The target is an HPt domain-containing protein from Bacteria; domains of this family typically relay phosphoryl groups in bacterial signalling. The binder is an antibody Fv, a heavy-chain and a light-chain variable domain. Structures and binding outcomes here are all computed predictions; nothing has been measured.

Target sequence: MITVDKLNTFGANTAEGLARCFGNEALYLKLVATIPGEGNFDKLKDSIAAKDKKNAFEAAHALKGVLGNLSLTPIYTPVAEITELLRSETDMDYKSLLGTILEKKDELSRLCAD

Starting design: VH: EVQLQQSGPELVKPGASVKMSCKASGYTAIRYFMHWVKQKPGQGLEWIGYILMIFDEIKYNEKFKGKATLTSDKSSSTAYMELSSLTSEDSAVYYCARFTDYGYWGQGTLVTVSA VL: DIVMTQSPATLSVTPGDRVSLSCRASQSIGNVLHWYRQKSHESPRLLIKYATTLMSGIPSRFSGSGSGSDFTLSINSVEPEDVGVYYCQNLYTSPITFGSGTKLEIK

The two are predicted to dock like this:
């Protein structure tokens, strides 16, 4: 069961996230628990593998919004970075940054499973 | 671009009900609170409540319990509000809004209750 | 319920004036306060989030200050386009509440 303390250790700004949920801890934690299953992570991965920068940007931008709304800083930060690189259509290898994003998402997934 | 598109104006008689919609586009609304706000002509803003579509989690301002009913359709990112037992006090513009960080507001739905 | 008290109710000014709009919460809300401007026949527009953070696209003549229960929106040189009604919003806890508004007019 995910807790505020575990999220703080993970690096989330739970004070901000709770504020956006009007102090409702149970609701905040329930929303956070839905993030590992967010389909835009797979869409981002698949789009980068296909070199489809438009769809990759759309997936990254959507992830940035929801991660920012929940103050999931460890995932938000690299997602925000990749979003800007994709917005500008920067010609680079995205695998390392994608790997960081997916690693942090998997870490959250493990916290939610406990 | 994020947009909240609301249904058109309503002219209704006292005692009737009206149901209006708010469709989110440019994002998938299910993990965001969708708020509803009332504004009578020439007056301030009054919070009605919110719906969080992913869980059908609804919170009402106590003042609007029994007056407003919030529902949603997750697959279309559309929120609905029904107002019942309409009186002249219900004549207002009704907004849907997403408050945190970006302040997205629909264009408003004018409800006029006329005998 | 947290009561948001705005003053003054109406401000009539000349372009170029510096103005300050006051918002007081009936209890501490930290910095979880937003400021909106509503022009005639339009939806409210978010100007300042979390008491002090200016939204992208809002002119730098706007600023916000305060925390806890006393908040100020300042316009350091009013322009004709700034006319409208300004609302503060408690977003700290439900019920979400708004101030009664300050109407800004040009003489």
């Amino acid at each position: 069961m995910i807790t505020v303390d575990k999220l703080n250790t993970f690096g989330a700004n739970t004070a901000e996230g709770l504020a956006r949920c009007f102090g409702n801890e149970a609701l905040y934690l329930k929303l956070v628990a839905t993030i590992p299953g967010e389909g835009n992570f797979d869409k981002l991965k698949d789009s980068i593998a296909a070199k489809d920068k438009k769809n990759a940007f759309e997936a990254a931008h959507a992830l940035k919004g929801v991660l920012g709304n929940l103050s999931l800083t460890p995932i938000y930060t690299p997602v925000a970075e990749i979003t800007e690189l994709l917005r500008s259509e920067t010609d680079m290898d995205y695998k390392s940054l994608l790997g960081t994003i997916l690693e942090k998402k998997d870490e959250l997934s493990r916290l939610c499973a406990d | 671009e994020v947009q909240l598109q609301q249904s058109g104006p309503e002219l209704v008689k006292p005692g009737a009900s009206v149901k209006m919609s708010c469709k989110a586009s440019g994002y998938t609304a299910i993990r965001y609170f969708m708020h509803w706000v009332k504004q009578k002509p020439g007056q301030g803003l009054e919070w009605i409540g919110y719906i969080l579509m992913i869980f059908d989690e609804i919170k009402y301002n106590e003042k609007f319990k029994g007056k407003a009913t919030l529902t949603s359709d997750k697959s279309s990112s559309t929120a609905y509000m029904e107002l019942s037992s309409l009186t002249s006090e219900d004549s207002a513009v009704y907004y849907c809004a997403r408050f945190t960080d970006y302040g997205y507001w629909g264009q408003g739905t004018l409800v006029t209750v006329s005998a | 319920d947290i009561v948001m008290t705005q003053s003054p109710a109406t401000l009539s000014v000349t372009p170029g004036d510096r103005v300050s709009l006051s918002c007081r919460a009936s209890q501490s809300i930290g910095n979880v306060l937003h400021w909106y401007r509503q022009k005639s026949h339009e939806s409210p527009r978010l100007l300042i989030k979390y008491a002090t953070t200016l939204m992208s696209g809002i002119p730098s003549r706007f600023s916000g200050s305060g925390s806890g229960s006393d908040f100020t929106l300042s316009i350091n040189s009013v322009e004709p386009e700034d006319v409208g009604v300004y609302y503060c919003q408690n977003l700290y806890t439900s019920p979400i509440t708004f101030g009664s508004g300050t109407k800004l007019e040009i003489k």

How does the starting design sit? Residues are numbered sequentially along each chain. The heavy-chain does most of the work, lying across target helices and the loop around target F22. In its first CDR, R31 pairs with target E38 and hydrogen-bonds to T34, Y32 hydrogen-bonds to the backbone of G65 and V66 and rests on N69, and F33 covers C21, F22 and L27. In the second, L52, I54, F55 and E57 line up along L27, K30, L31 and T34. In the third, D101 forms a salt bridge with R20. Light-chain L91 and I96 lean on F22 from the other side.

Heavy-chain F55 lies against target L27, K30, L31 and T34, while light-chain Y50, in the second CDR, only grazes R20. Does making F55W and Y50R together help or hurt predicted binding?

It hurts, by a large margin in the prediction. W55 still touches the same four residues, and R50 finds no lasting partner. The contacts don't explain so large a drop, and the pair can't show which change is responsible.

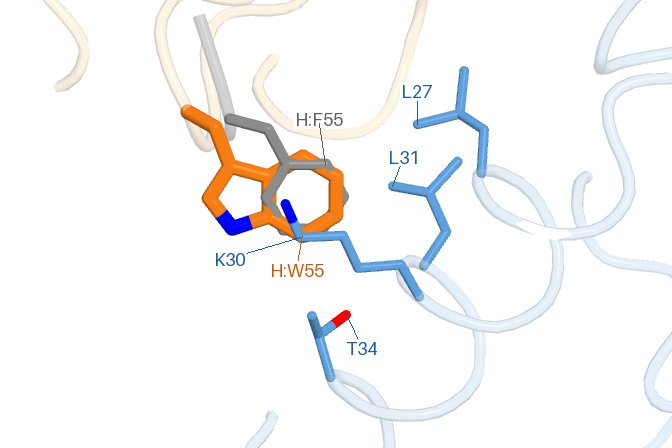
Heavy-chain F55W beside target L27, K30, L31 and T34, with the old side chain gray, the new one orange and the target blue. The close-ups each come from a single predicted structure, whose polar contacts are dashed; the text follows the consensus of the predictions, so the two can differ.

Heavy-chain R31 holds E38 by charge, bonds to T34 and lies on L31 and V66; L52 sits on L27 and L31. Would the variant with R31L and L52E be preferred over the working design for engaging the target?

No, the working design is predicted to bind better. L31 makes no steady contact, so the salt bridge is gone. E52 still reaches L27 and L31, but a charged group probably suits those two leucines poorly. Nearby, Y32 loses its hydrogen bonds to the backbone of G65 and V66. The changes came together, so the blame is shared.

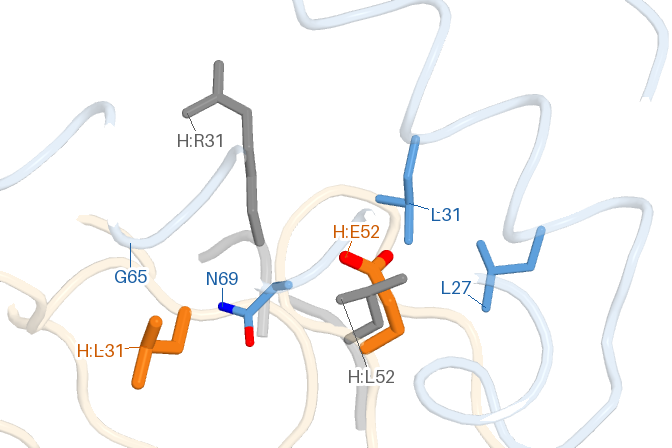
Heavy-chain R31L and L52E near target L27, L31, G65 and N69, with the old binder laid onto the new pose.

Light-chain S94, in the third CDR, just brushes target F22. Could I trouble you to assess whether S94T is predicted to turn this into a better or a worse binder?

A better one, and the change is carried forward. T94 now rests properly against F22. The likely reason is its extra methyl group, which offers the aromatic ring a little more nonpolar surface.

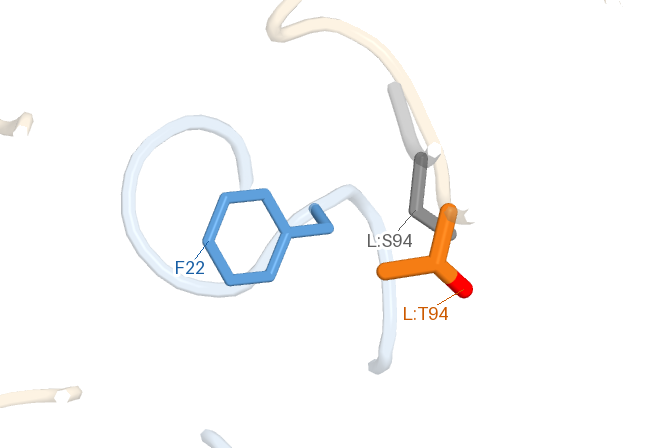
Light-chain S94T beside target F22.

Heavy-chain Y32 bonds to the backbone of G65 and V66 and rests on N69, while I54 leans on T34. If you tried Y32S and I54T together in the working design, what outcome for binding would you anticipate?

A steep predicted decline. S32 and T54 are left with only glancing touches, and the whole binder shifts its pose. Heavy-chain Y102 picks up hydrogen bonds to target H61, but H35 leaves F22 and F55 leaves T34. Both replacements are smaller and less greasy, which probably loosens the grip, though the step can't divide the loss between them.

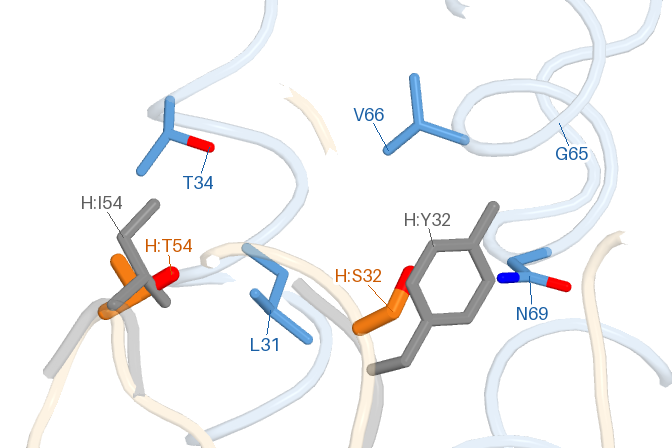
Heavy-chain Y32S and I54T near target L31, T34, G65, V66 and N69.

Heavy-chain F33, in the first CDR, covers C21, F22 and L27. Does F33M help or hurt the predicted binding?

It hurts. M33 keeps F22 but drops C21 and L27, and T100 in the third CDR lets go of R20. Methionine is greasy too, so the loss probably comes from giving up the broad, flat ring.

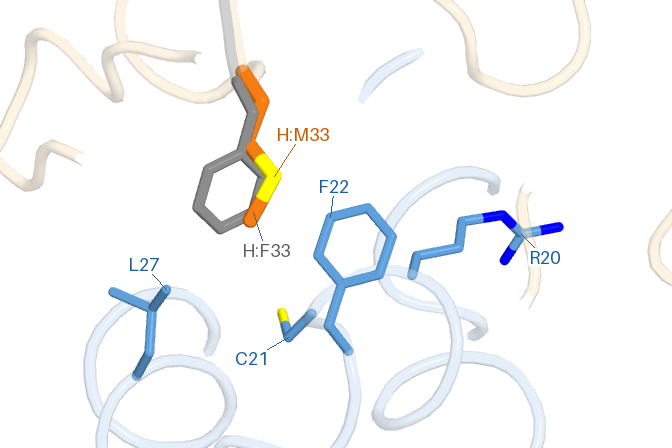
Heavy-chain F33M near target R20, C21, F22 and L27.

What about a charged residue at the same place, where F33 covers C21, F22 and L27? Would the F33R variant be preferred over the working design for engaging the target?

No, the working design is predicted to bind far better. The variant has no pose reliable enough to read contacts from. A positive charge in place of an aromatic ring is probably a poor match for this largely nonpolar patch.

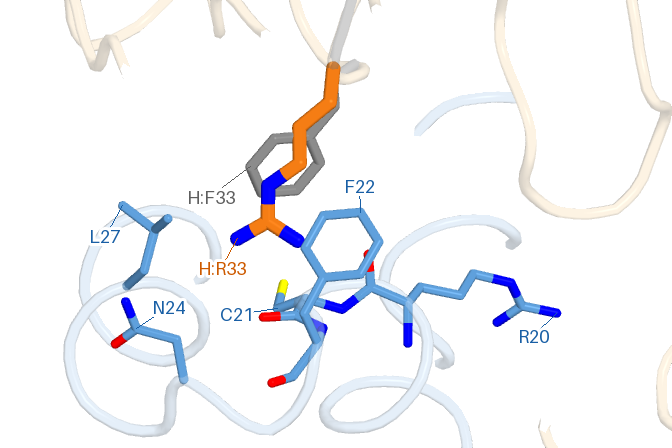
Heavy-chain F33R laid onto the earlier design's pose, near target R20, C21, F22, N24 and L27.

Return to heavy-chain F55, on L27, K30, L31 and T34, and light-chain Y50, which grazes R20. Could I trouble you to assess whether F55Y with Y50L is predicted to make a better or a worse binder?

A much worse one. Y55 gains a hydrogen bond to the backbone of K30 but gives up T34, and L50 merely grazes E16. Heavy-chain R31 also loses its bond to the backbone of T34. The added hydroxyl may sit awkwardly in a mostly nonpolar contact, but with two changes made at once that remains a guess.

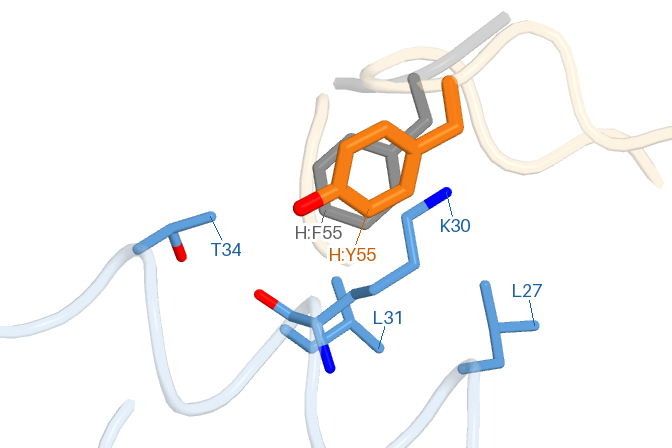
Heavy-chain F55Y near target L27, K30, L31 and T34.

Heavy-chain R31 still holds E38 by charge, bonds to T34 and lies on L31 and V66. Light-chain V32, in the first CDR, has no steady contact. If you tried R31Y and V32L together, what outcome for binding would you anticipate?

A predicted improvement, and both changes are carried forward. Y31 rests on E38 and V66, and its own backbone hydrogen-bonds to N69. L32 settles on A19. Heavy-chain Y50 and light-chain L91 let go of F22, so not every contact gains. The added nonpolar contact may outweigh the lost salt bridge, but the two changes can't be credited separately.

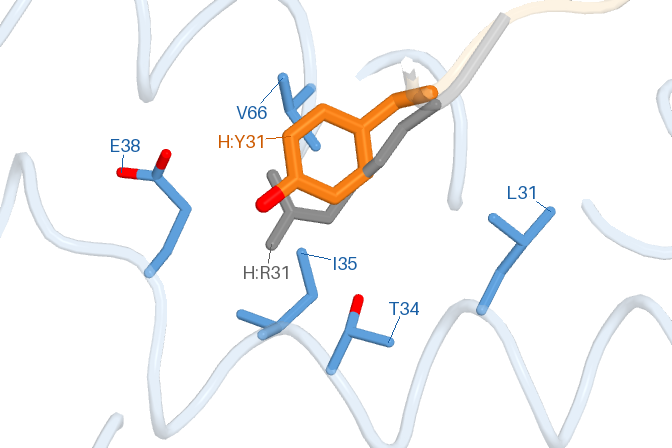
Heavy-chain R31Y near target L31, T34, I35, E38 and V66.

In the working design, heavy-chain Y32 hydrogen-bonds to the backbone of G65 and rests on N69. Does Y32L help or hurt the predicted binding?

It hurts badly. L32 still rests on N69 but can't make the hydrogen bond. Y31 leaves E38 and I54 leaves T34, while Y27 and T28 gain contacts with A62, G65 and V66 that don't compensate. Leucine lacks both the ring and the hydroxyl, so this step alone can't say which matters more.

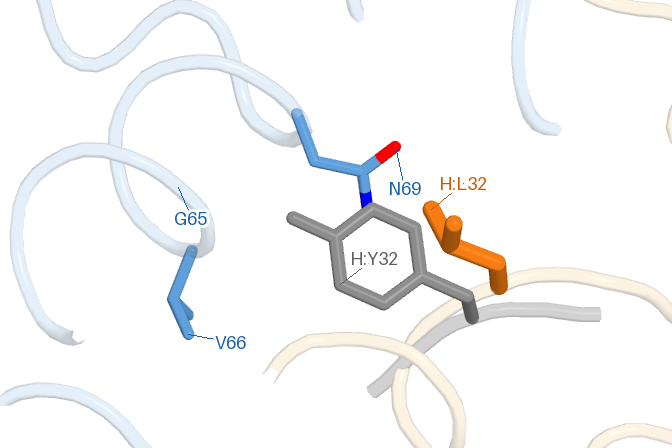
Heavy-chain Y32L near target G65, V66 and N69.

Heavy-chain T28, early in the first CDR, grazes A62 and V66; E57, in the second, sits against L27. Would the variant with T28N and E57D be preferred over the working design for engaging the target?

No; neither is predicted to bind better. N28 gains a hydrogen bond to E38, D57 stays on L27, and Y32 also touches V66. The extra bond brings no visible benefit, perhaps because it forms at the edge of the interface.

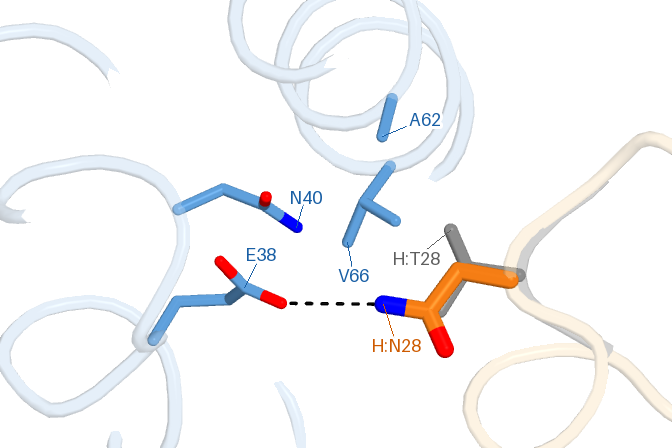
Heavy-chain T28N near target E38, N40, A62 and V66.

Now take one of those alone. Could I trouble you to assess whether E57D, at the heavy-chain residue resting on L27, is predicted to make a better or a worse binder?

Neither; it stays comparable. D57 keeps the contact with L27. The two acids carry the same charge and differ only by a slightly shorter side chain, which probably explains why so little changes.

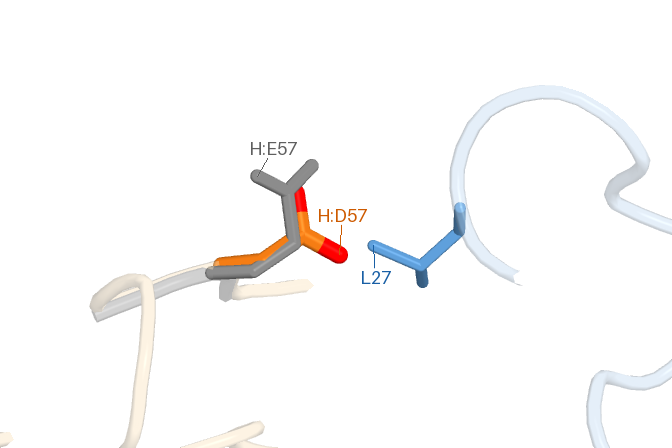
Heavy-chain E57D beside target L27.

Heavy-chain Y32 bonds to the backbone of G65 and rests on N69; F55 spans L27, K30, L31 and T34. If you tried Y32G and F55W together, what outcome for binding would you anticipate?

A large predicted decline. G32 has no side chain and only grazes N69. W55 keeps L31 and T34 but loses L27 and K30, and I54 leaves T34. Y31 gains a hydrogen bond to E38 and E57 a salt bridge with K30, yet neither rescues the design. Losing the whole side chain at 32 is a likely contributor, though the share owed to W55 is unknown.

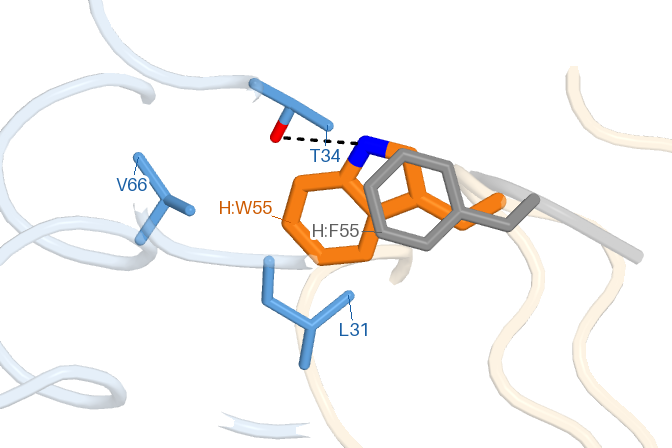
Heavy-chain F55W near target L31, T34 and V66, with the old binder laid onto the new pose.

The same two heavy-chain residues, Y32 on G65 and N69 and F55 across L27, K30, L31 and T34, can also become polar or charged. Do Y32N and F55R together help or hurt the predicted binding?

They hurt, again by a wide margin. N32 hydrogen-bonds to N69, but the bond to G65 is gone. R55 touches only K30 and L31, and its positive charge lies close to that of K30, which probably repels it. Y31 also leaves E38, and I54 leaves T34. The two losses can't be separated.

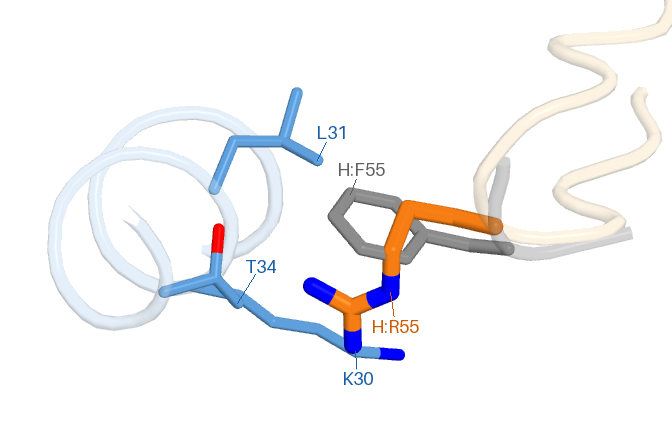
Heavy-chain F55R near target K30, L31 and T34, with the old binder laid onto the new pose.

Heavy-chain T28, which grazes A62 and V66, can also be changed alone. Would the T28N variant be preferred over the working design for engaging the target?

No; neither is predicted to bind better. N28 again hydrogen-bonds to E38, and T100 gains a contact with F22. As before, a new polar bond at this spot doesn't move the prediction, perhaps because whatever it gains is offset by pulling polar groups away from water.

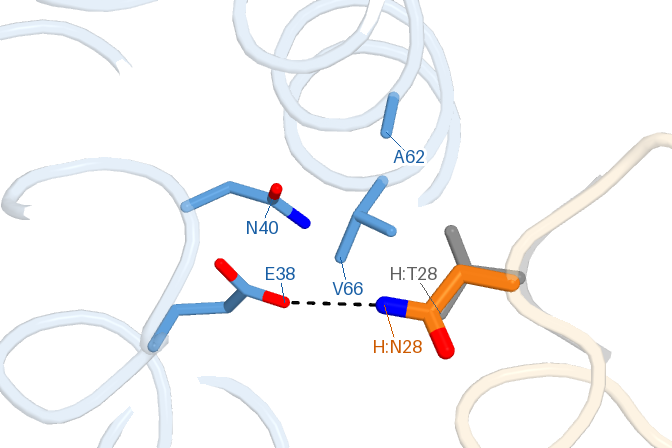
Heavy-chain T28N, as a single change, near target E38, N40, A62 and V66.

Heavy-chain Y32, bonded to the backbone of G65 and resting on N69, can take a long, flexible, greasy side chain instead. Could I trouble you to assess whether Y32M is predicted to make a better or a worse binder?

A worse one. M32 stays on N69 without the bond to G65. Y27 takes up E38 and A62, but Y31 leaves E38 and I54 leaves T34. Greasiness alone evidently doesn't replace tyrosine here; the missing ring is a likely reason, though the missing hydroxyl remains a candidate.

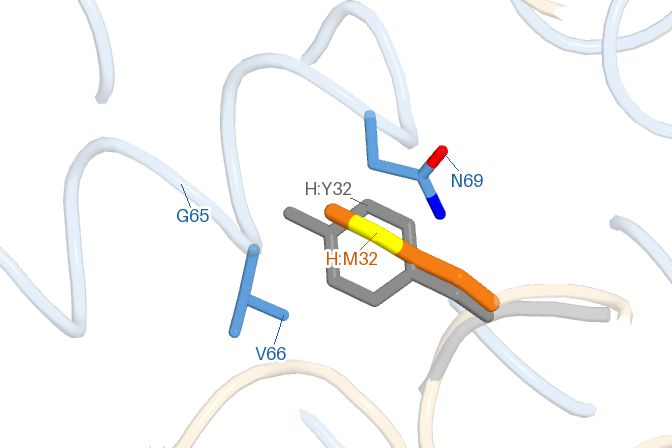
Heavy-chain Y32M near target G65, V66 and N69.

Heavy-chain T100, in the third CDR, rests on R20, and light-chain Y92 grazes F22 and G23. If you tried T100S and Y92L together, what outcome for binding would you anticipate?

Essentially no predicted change. S100 leaves R20 and barely reaches N69, L92 grazes the same two residues as before, and Y32 adds a touch on V66. Threonine's contact with R20 is probably a minor one, unless the two changes happen to offset each other.

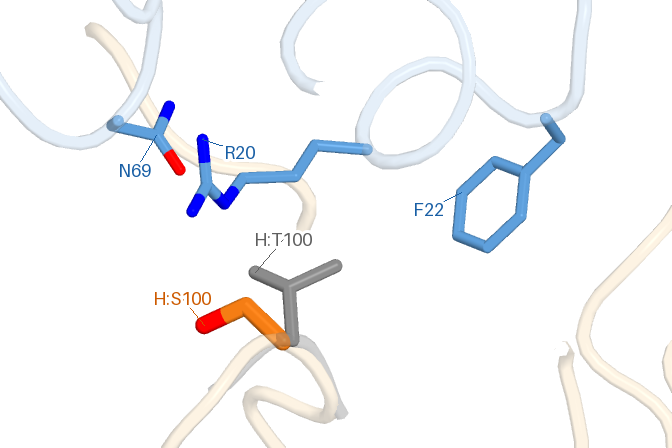
Heavy-chain T100S near target R20, F22 and N69.

What if heavy-chain Y32 keeps its ring and loses only the hydroxyl that bonds to the backbone of G65, while it rests on N69? Does Y32F help or hurt the predicted binding?

Neither. F32 rests on V66 and N69 without the bond to G65, Y31 gains a hydrogen bond to E38, and Y50 returns to F22. Set beside the leucine and methionine variants, this suggests that the aromatic ring matters more at 32 than the hydroxyl does.

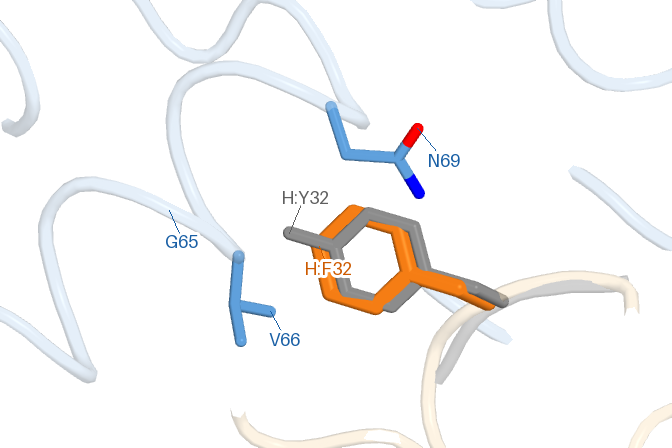
Heavy-chain Y32F near target G65, V66 and N69.

Heavy-chain Y31 rests on E38 and V66 and hydrogen-bonds to N69 through its own backbone; T100 rests on R20. Would the variant with Y31P and T100S be preferred over the working design for engaging the target?

No, the working design is predicted to bind far better. No trustworthy pose emerges, so no new contacts can be described. Proline lacks both the aromatic ring and a backbone N–H, and it stiffens the loop, so it is the likelier culprit, given that T100S was tolerated alongside Y92L. The pairing still leaves some doubt.

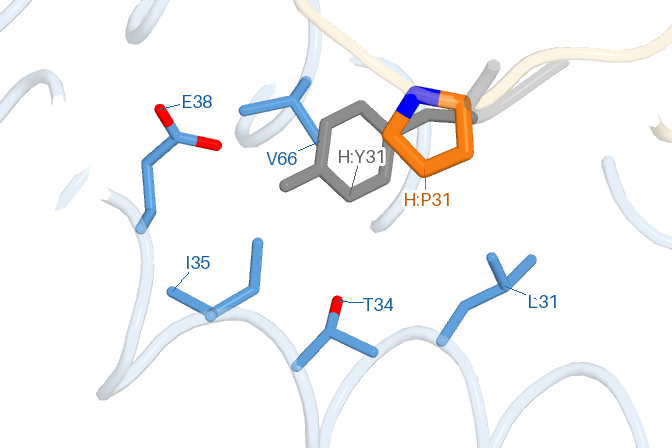
Heavy-chain Y31P near target L31, T34, I35, E38 and V66.

Which design comes out best overall? It is the starting design with light-chain S94T, then heavy-chain R31Y and light-chain V32L, and it is predicted to bind far better than the start.

Best design: VH: EVQLQQSGPELVKPGASVKMSCKASGYTAIYYFMHWVKQKPGQGLEWIGYILMIFDEIKYNEKFKGKATLTSDKSSSTAYMELSSLTSEDSAVYYCARFTDYGYWGQGTLVTVSA VL: DIVMTQSPATLSVTPGDRVSLSCRASQSIGNLLHWYRQKSHESPRLLIKYATTLMSGIPSRFSGSGSGSDFTLSINSVEPEDVGVYYCQNLYTTPITFGSGTKLEIK

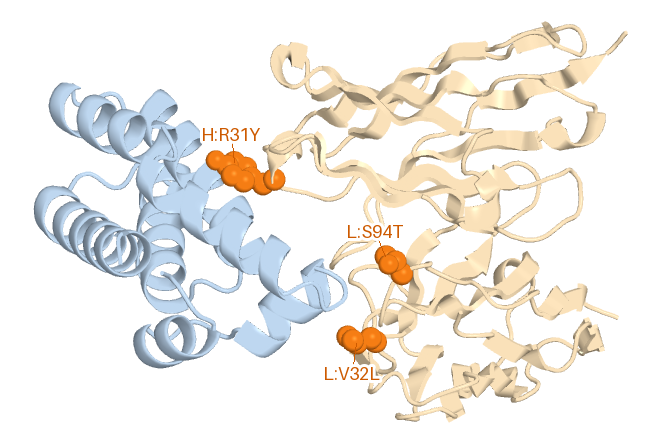
The whole final complex, target pale blue and binder pale orange, with the side chains that differ from the start as orange spheres.

So what does this target want from a binder? The predictions favor a mostly nonpolar, aromatic heavy-chain surface, with a smaller light-chain contribution around F22 and A19.

At heavy-chain 33, they favor phenylalanine over C21, F22 and L27; methionine loses ground and arginine loses far more. At 32, they favor an aromatic ring near G65, V66 and N69: tyrosine and phenylalanine are comparable, while leucine and methionine fall short. Serine, glycine and asparagine also appear only in losing designs, each beside another change.

At 55, phenylalanine is the safest choice against L27, K30, L31 and T34. Tryptophan, tyrosine and arginine all accompany large losses, but never alone, so that lesson is tentative. A positive charge near K30 looks especially unwise. At 31, tyrosine belongs to the best design, though its gain is shared with light-chain L32 on A19; proline is best avoided. Light-chain T94 is the clearest single gain, giving F22 a small greasy contact.

Some positions are forgiving: aspartate does as well as glutamate at heavy-chain 57, and asparagine as well as threonine at 28. The broader lesson is that a new hydrogen bond or salt bridge doesn't by itself improve the prediction. Keeping the aromatic contacts in place appears to matter more.